User: What surface does this minibinder cover on its target, a cytidyltransferase-like domain-containing protein from Marispirochaeta?

Target: MNRRVLVFGTFDLLHQGHRYFLTQARQFGDSLIAVVARDDFVQQRKGRPPIDPMEKRMEILRDSNLADEVYPADREIGSYHILKKTGPDVICLGYDQRELKSNLEEWLEIHHKPLEIHVLEPYNEHIYKTTLLRSQKNN

Starting binder: QSSLEVIEALTEKVFDGNGTPEEIRETFEEFKKMRPEIKKNGSPEEKEAFRKAYFKFGYFFMFD

The two are predicted to dock like this:
Amino acid sequence: MNRRVLVFGTFDLLHQGHRYFLTQARQFGDSLIAVVARDDFVQQRKGRPPIDPMEKRMEILRDSNLADEVYPADREIGSYHILKKTGPDVICLGYDQRELKSNLEEWLEIHHKPLEIHVLEPYNEHIYKTTLLRSQKNN
Amino acid sequence: QSSLEVIEALTEKVFDGNGTPEEIRETFEEFKKMRPEIKKNGSPEEKEAFRKAYFKFGYFFMFD
């Protein structure tokens, strides 16, 4: 394998939107690395823990065969140590993560690392799933 | 250096106090407004402090 794609996400209660995102991201390389949010960060950001703890979310993701490697997110907010640790060639961002792109570009400029960044299209939400996904994911 | 103190104070207030999503977004908008001036005219210390704070905001969008 010679091109490694990295994605970030919470991946709680793996659903069609996650599967679409991971499948699209995988098309940018030969292997896929998923970085999974820590429970305390989700609690801090959303005011409640995820439905499944991080280790279970990681295990489900590994068992799905949608990701080749699965890592917990960095404990130090803003360190981006995971990028040095995993050394990806490509980062794929979901549409709702698009503001992160300029942040990553700044980090890459400072560290003189070649890395592609792609913002992917959202899953087609013209079906009822938009309301259901928002209810489950946002809360 | 005065900019350095402002950057550090805003960052500490939001992240140490577990700022609300609205507070985080408002502070991020302030940082975006500061960014061009810091990149163009900032001291090495101001640039480093700004980048460290800016990357913390990126982390919150990473898992949105």
């Amino acid at each position: 394998m010679n091109r490694r794609v990295l994605v970030f996400g919470t991946f709680d209660l793996l659903h069609q939107g996650h599967r679409y995102f991971l499948t699209q991201a995988r098309q940018f390389g030969d292997s896929l690395i998923a970085v999974v949010a820590r429970d305390d960060f989700v609690q801090q950001r959303k005011g409640r823990p995820p439905i499944d703890p991080m280790e279970k979310r990681m295990e489900i993701l590994r068992d799905s065969n949608l990701a080749d490697e699965v890592y917990p997110a960095d404990r130090e907010i803003g360190s981006y140590h995971i990028l040095k640790k995993t050394g990806p060639d490509v980062i794929c961002l979901g549409y709702d993560q698009r503001e992160l792109k300029s942040n990553l570009e700044e980090w890459l400029e400072i560290h003189h690392k070649p890395l592609e960044i792609h913002v992917l299209e959202p899953y087609n939400e013209h079906i009822y799933k938009t309301t259901l996904l928002r209810s489950q994911k946002n809360n | 250096q005065s900019s350095l103190e402002v950057i550090e104070a805003l960052t500490e207030k939001v992240f140490d106090g577990n700022g609300t999503p609205e507070e985080i977004r408002e502070t991020f908008e302030e940082f975006k407004k500061m960014r061009p001036e810091i990149k163009k005219n900032g001291s090495p210390e101001e640039k480093e402090a700004f980048r460290k704070a800016y990357f913390k905001f990126g982390y919150f969008f990473m898992f949105d």

Reply: It covers a hydrophobic pocket around target Phe8 and Phe41, flanked by target Arg45, and an acidic helix bearing target Glu99, Glu106 and Glu109. The binder's third helix does most of the packing. All structures and binding outcomes here are computed predictions, not measurements.

Residues are the binder's unless marked as the target's. Each design is compared with the parent, the best design so far.

User: Could you say whether Lys56Phe/Phe60Tyr is favourable for binding?

Reply: No, it is predicted to be unfavourable, so the parent stays. In the third helix, Lys56 rests against target Ile77 and Phe60 against target Arg45. The variant cannot be placed reliably, leaving the cause unclear.

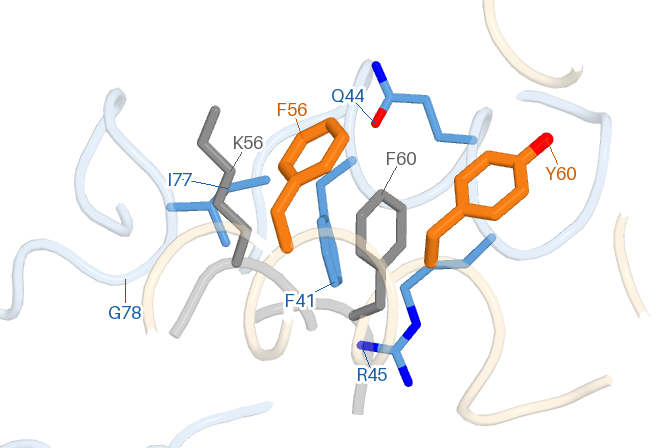
Lys56Phe/Phe60Tyr near target Arg45 and Ile77, with old side chains gray, new ones orange and target residues blue. In every panel, a dashed line is a polar contact in that particular model; the description keeps to bonds found in a majority of the models.

User: True or false: Phe28Tyr makes a weaker binder.

Reply: False, predicted binding is stronger, and this becomes the parent. Phe28, in the second helix, only grazes target Glu99. Tyrosine hydrogen bonds to that residue's backbone and to target Ser102 and Asn103, so the added hydroxyl apparently suits this polar patch.

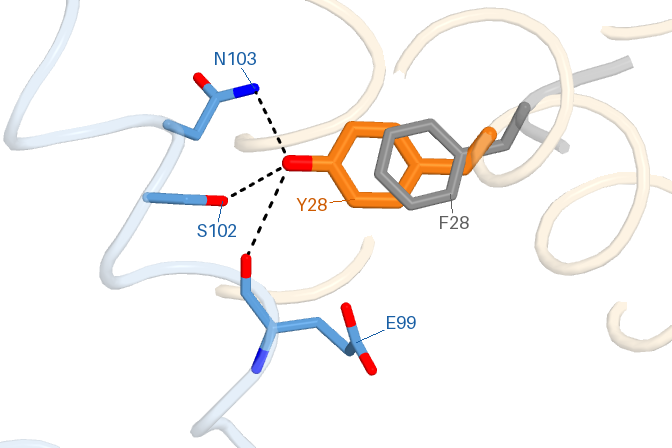
Phe28Tyr beside target Glu99, Ser102 and Asn103.

User: After Tyr28Trp/Lys32His, does it bind more or less avidly?

Reply: Less avidly, by prediction, and the parent stays. The swaps remove the hydroxyl of Tyr28 and the salt bridge from Lys32 to target Glu99. Either loss could matter, but no dependable bound structure emerges.

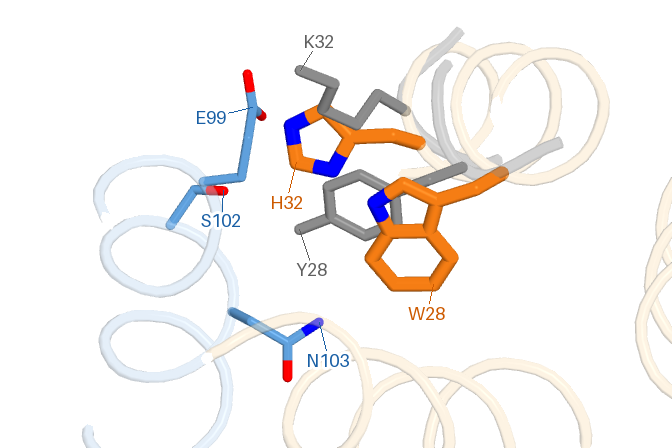
Tyr28Trp/Lys32His laid onto the parent's pose, near target Glu99, Ser102 and Asn103.

User: Is Phe55Asp/Phe61Tyr a downgrade from the parent?

Reply: Yes, a large predicted downgrade. In the third helix, Phe55 nestles against target Tyr80, Trp107 and Ile110, and Phe61 against target Glu99 and Leu100. The variant's placement is uncertain. A carboxylate in a hydrophobic patch beside target Glu106 is plausibly costly, though Tyr61 may contribute.

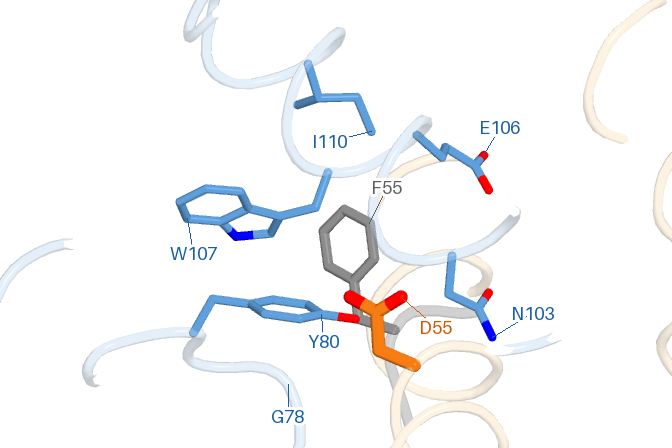
Phe55Asp among target Tyr80, Glu106, Trp107 and Ile110.

User: Does Phe15Leu weaken the interaction?

Reply: No, the modelled interaction is essentially unaffected, and the parent keeps Phe15. Both side chains at this first-helix position merely brush target Gln44. Elsewhere, Tyr28 loses its hydrogen bond to target Asn103 without evident cost.

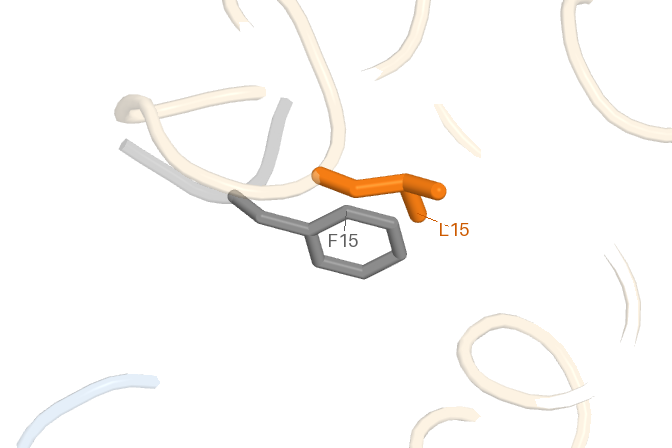
Phe15Leu, with no target residue close enough to draw.

User: Is Phe63Val/Asp64Gly a favourable change?

Reply: Yes, it is predicted to be favourable, and both swaps carry forward. At the binder's tip, Phe63 reaches toward target Phe8 and Ala73. The smaller valine lies against target Phe41, Val42 and Arg45, and its backbone hydrogen bonds to target Thr10. Gly64 trades a salt bridge with target Arg45 for a backbone hydrogen bond to target Lys46. The slimmer tip may settle better, though neither swap is tested alone.

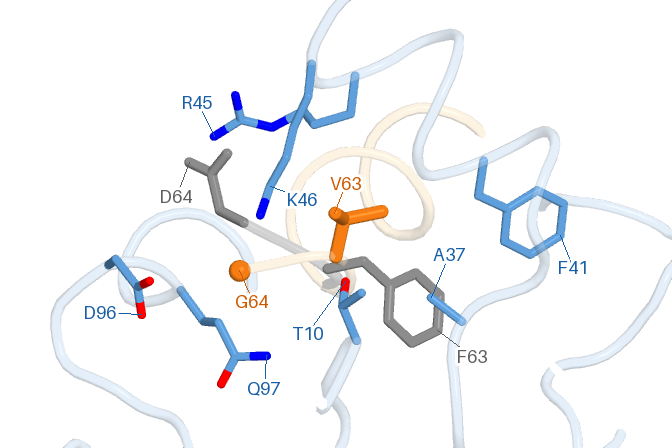
Phe63Val/Asp64Gly near target Thr10, Phe41, Arg45 and Lys46.

User: True or false: Arg51Glu makes a weaker binder.

Reply: True, computed binding weakens, so the parent stays. Both third-helix side chains touch target Ile110, but Lys39 loses its salt bridge to target Glu106. Extra negative charge probably suits this acidic helix poorly.

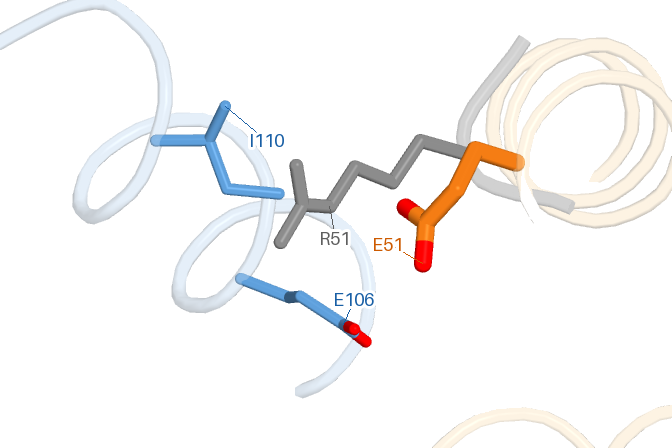
Arg51Glu beside target Glu106 and Ile110.

User: After Pro21Lys/Phe61Tyr, is binding more or less avid?

Reply: Less avid, the prediction suggests, so neither is kept. Lys21, starting the second helix, touches target Arg45 as proline does, but brings a like charge close. Tyr61 keeps contact with target Glu99 and loses target Leu100. Repulsion, poorer packing or both may be responsible.

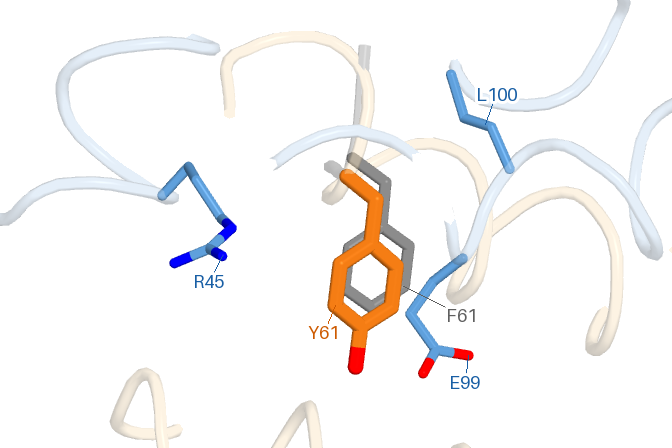
Phe61Tyr near target Arg45, Glu99 and Leu100.

User: Should Phe60Leu be considered a downgrade?

Reply: No, it is predicted to be a lateral move, and the parent stays. Leucine gives up packing and a backbone hydrogen bond with target Arg45, while reaching target Phe41 and Ile77. These and other shifts seem to cancel.

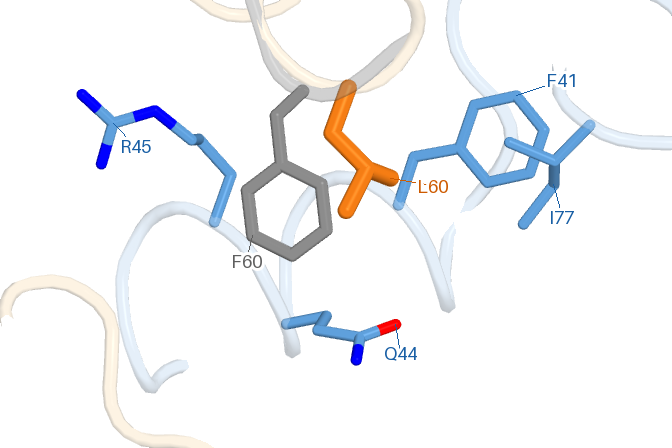
Phe60Leu among target Phe41, Gln44, Arg45 and Ile77.

User: Does Arg35Lys/Met62Tyr weaken the interaction?

Reply: Yes, the predicted interaction weakens greatly. In the parent, Arg35 pairs with target Glu106, and Met62 reaches target Phe8 in the pocket. A rigid, polar-tipped ring may fit worse than flexible methionine, but the variant has no trustworthy placement, and Lys35 could also matter.

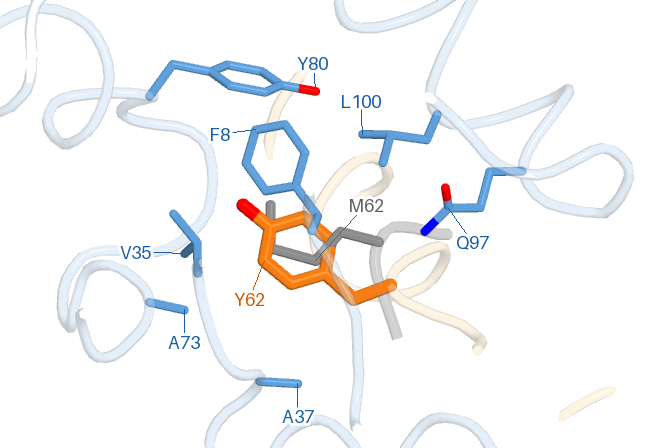
Met62Tyr near target Phe8, Tyr80, Gln97 and Leu100.

User: Could you say whether Arg51His is favourable?

Reply: Yes, the prediction is favourable, making this the parent. Histidine keeps the contact with target Ile110 and adds packing and a hydrogen bond with target Glu106, although Gly64 loses its bond to target Lys46. It seems to engage the acid without the repulsion expected of glutamate.

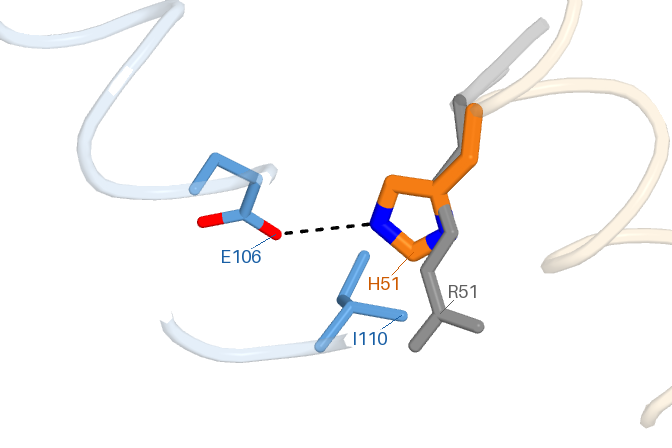
Arg51His beside target Glu106 and Ile110.

User: True or false: Arg35Met/Tyr54Phe makes a weaker binder.

Reply: False, modelled binding strengthens, and both swaps join the parent. Met35, in the second helix, replaces a salt bridge to target Glu106 with packing. Phe54, in the third, retains tyrosine's contacts with target Asn103 and Glu106, so that hydroxyl looks dispensable. Tyr28 also rearranges its hydrogen bonds, and the gain has no clear single source.

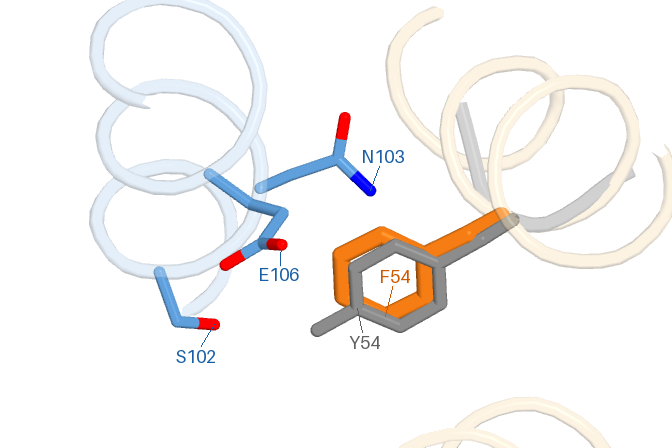
Tyr54Phe near target Ser102, Asn103 and Glu106.

User: After Lys32Glu/Met35Phe, does it bind more or less avidly?

Reply: Far less avidly, by prediction. In the parent, Lys32 skims target Ser102 and Met35 leans on target Glu106. The variant finds no convincing bound position. Another acid facing the acidic helix, or an ill-fitting ring, might explain this.

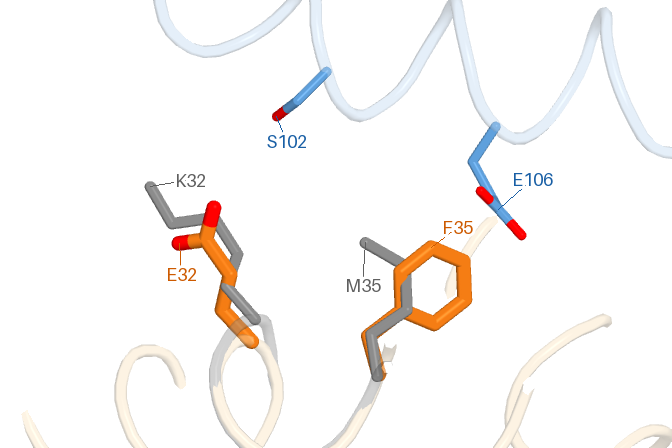
Lys32Glu/Met35Phe laid onto the parent's pose, near target Ser102 and Glu106.

User: Is Glu29His/Phe60Leu a downgrade from the parent?

Reply: No, it is a predicted upgrade and the new parent. Glu29, in the second helix, puts a negative charge near target Glu99, whereas histidine touches and hydrogen bonds to it. Leu60 loses a backbone hydrogen bond to target Arg45 but adds packing with target Phe41 and Gln44. Since Phe60Leu alone is neutral in an earlier parent, His29 is the likelier contributor.

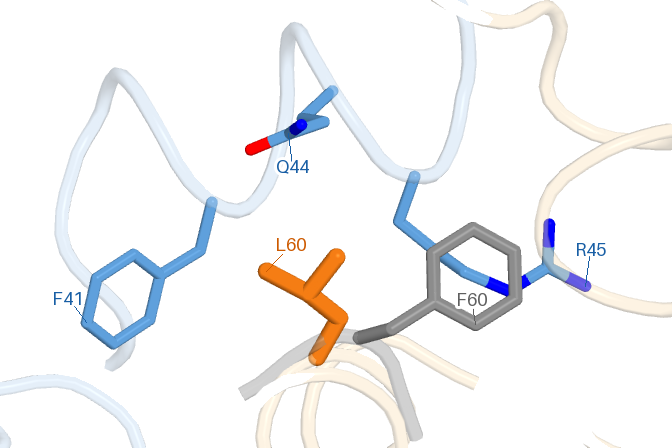
Phe60Leu against target Phe41, Gln44 and Arg45.

User: Does Lys13Leu/Arg25Lys weaken the interaction?

Reply: No, computed binding hardly shifts, and the parent stays. Neither residue at position 13 makes lasting contact with the target. Lys25 loses arginine's salt bridge to target Glu99 and remains near the like charge of target Arg45, suggesting that this bridge adds little.

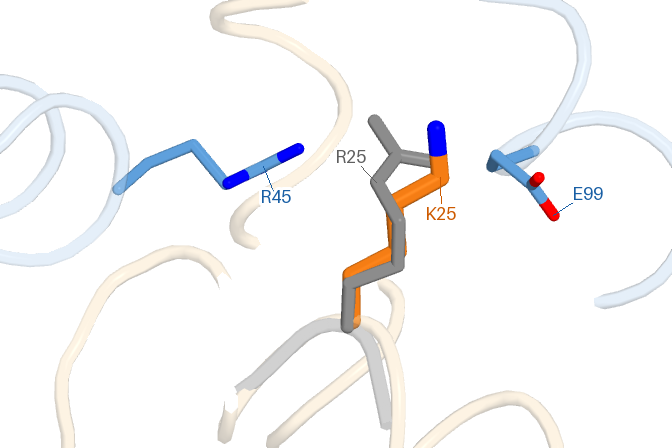
Arg25Lys near target Arg45 and Glu99.

User: Is Tyr28Pro/Phe61Leu favourable for binding?

Reply: No, it is predicted to be strongly unfavourable. Proline loses tyrosine's hydrogen bonds to target Glu99 and Asn103 and may distort the second helix. Leu61 still meets target Glu99 and Leu100 but no longer target Arg45. The two effects cannot be separated.

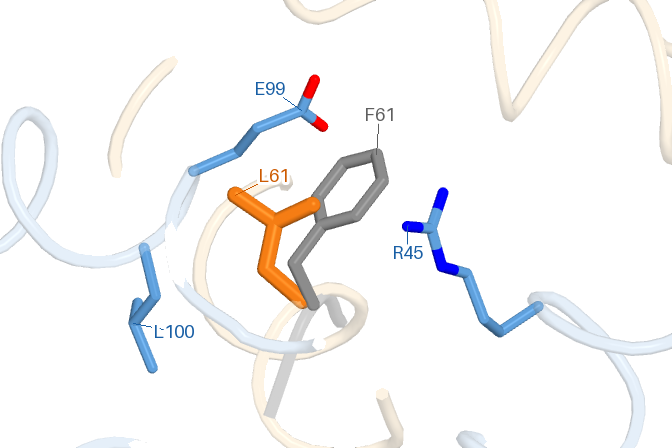
Phe61Leu near target Arg45, Glu99 and Leu100.

User: True or false: Ala53Val/Met62Ile makes a weaker binder.

Reply: True, predicted binding is much weaker, and neither is kept. Position 53 has no stable target contact either way. Ile62 keeps most of methionine's pocket contacts, exchanging target Ala73 for target Leu100, while Phe15 and Gly64 lose contacts. This hardly explains so large a drop, though both new side chains are beta-branched and may strain the third helix.

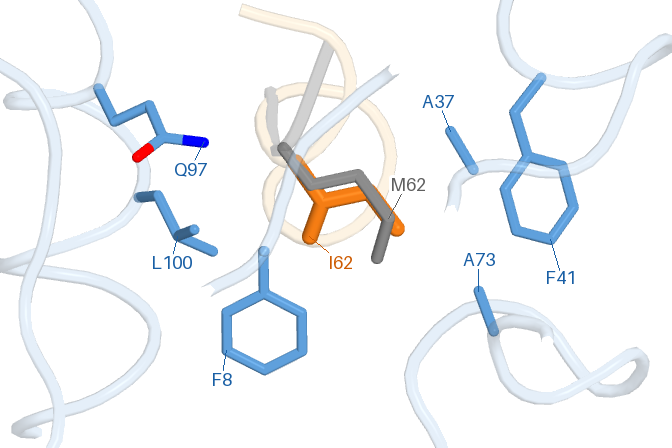
Met62Ile among target Phe8, Phe41, Ala73 and Leu100.

User: Which design is best overall?

Reply: The one carrying Phe28Tyr/Glu29His/Arg35Met/Arg51His/Tyr54Phe/Phe60Leu/Phe63Val/Asp64Gly. It is predicted to bind far better than the start, with a confidently modelled interface.

Final binder: QSSLEVIEALTEKVFDGNGTPEEIRETYHEFKKMMPEIKKNGSPEEKEAFHKAFFKFGYLFMVG

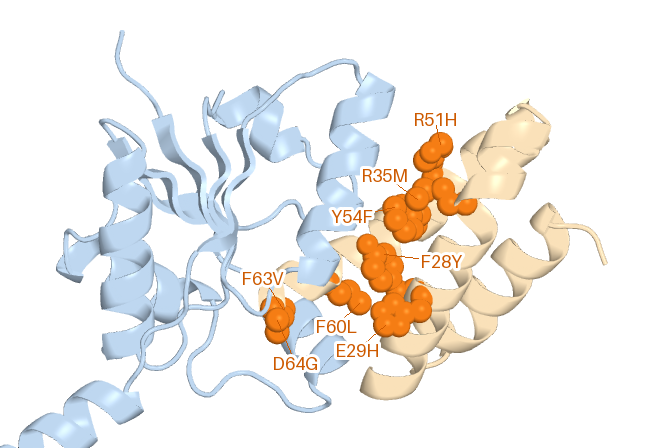
The final complex, with the target pale blue, the binder pale orange and side chains that differ from the start as orange spheres.

User: What does this target want from a binder?

Reply: The predictions favour a largely hydrophobic face on the third helix. Phe55 meets target Tyr80, Trp107 and Ile110; Tyr59 meets target Phe41 and Ile77 and hydrogen bonds to target Asp74; Phe61 covers target Leu100; and flexible Met62 enters the pocket at target Phe8. Position 60 accepts phenylalanine or leucine, and the small Val63 and Gly64 are favoured together at the tip.

Along the target's acidic helix, they favour hydrogen-bonding rings: Tyr28, His51 and probably His29. Met35 and Phe54 supply packing there, while Lys32 and Lys39 form salt bridges.

They disfavour an acid at position 51. Other warnings come from paired swaps and are less certain: acids at 32 or 55, tryptophan or proline at 28, phenylalanine at 35, lysine at 21 beside target Arg45, and replacing Phe61 or Met62.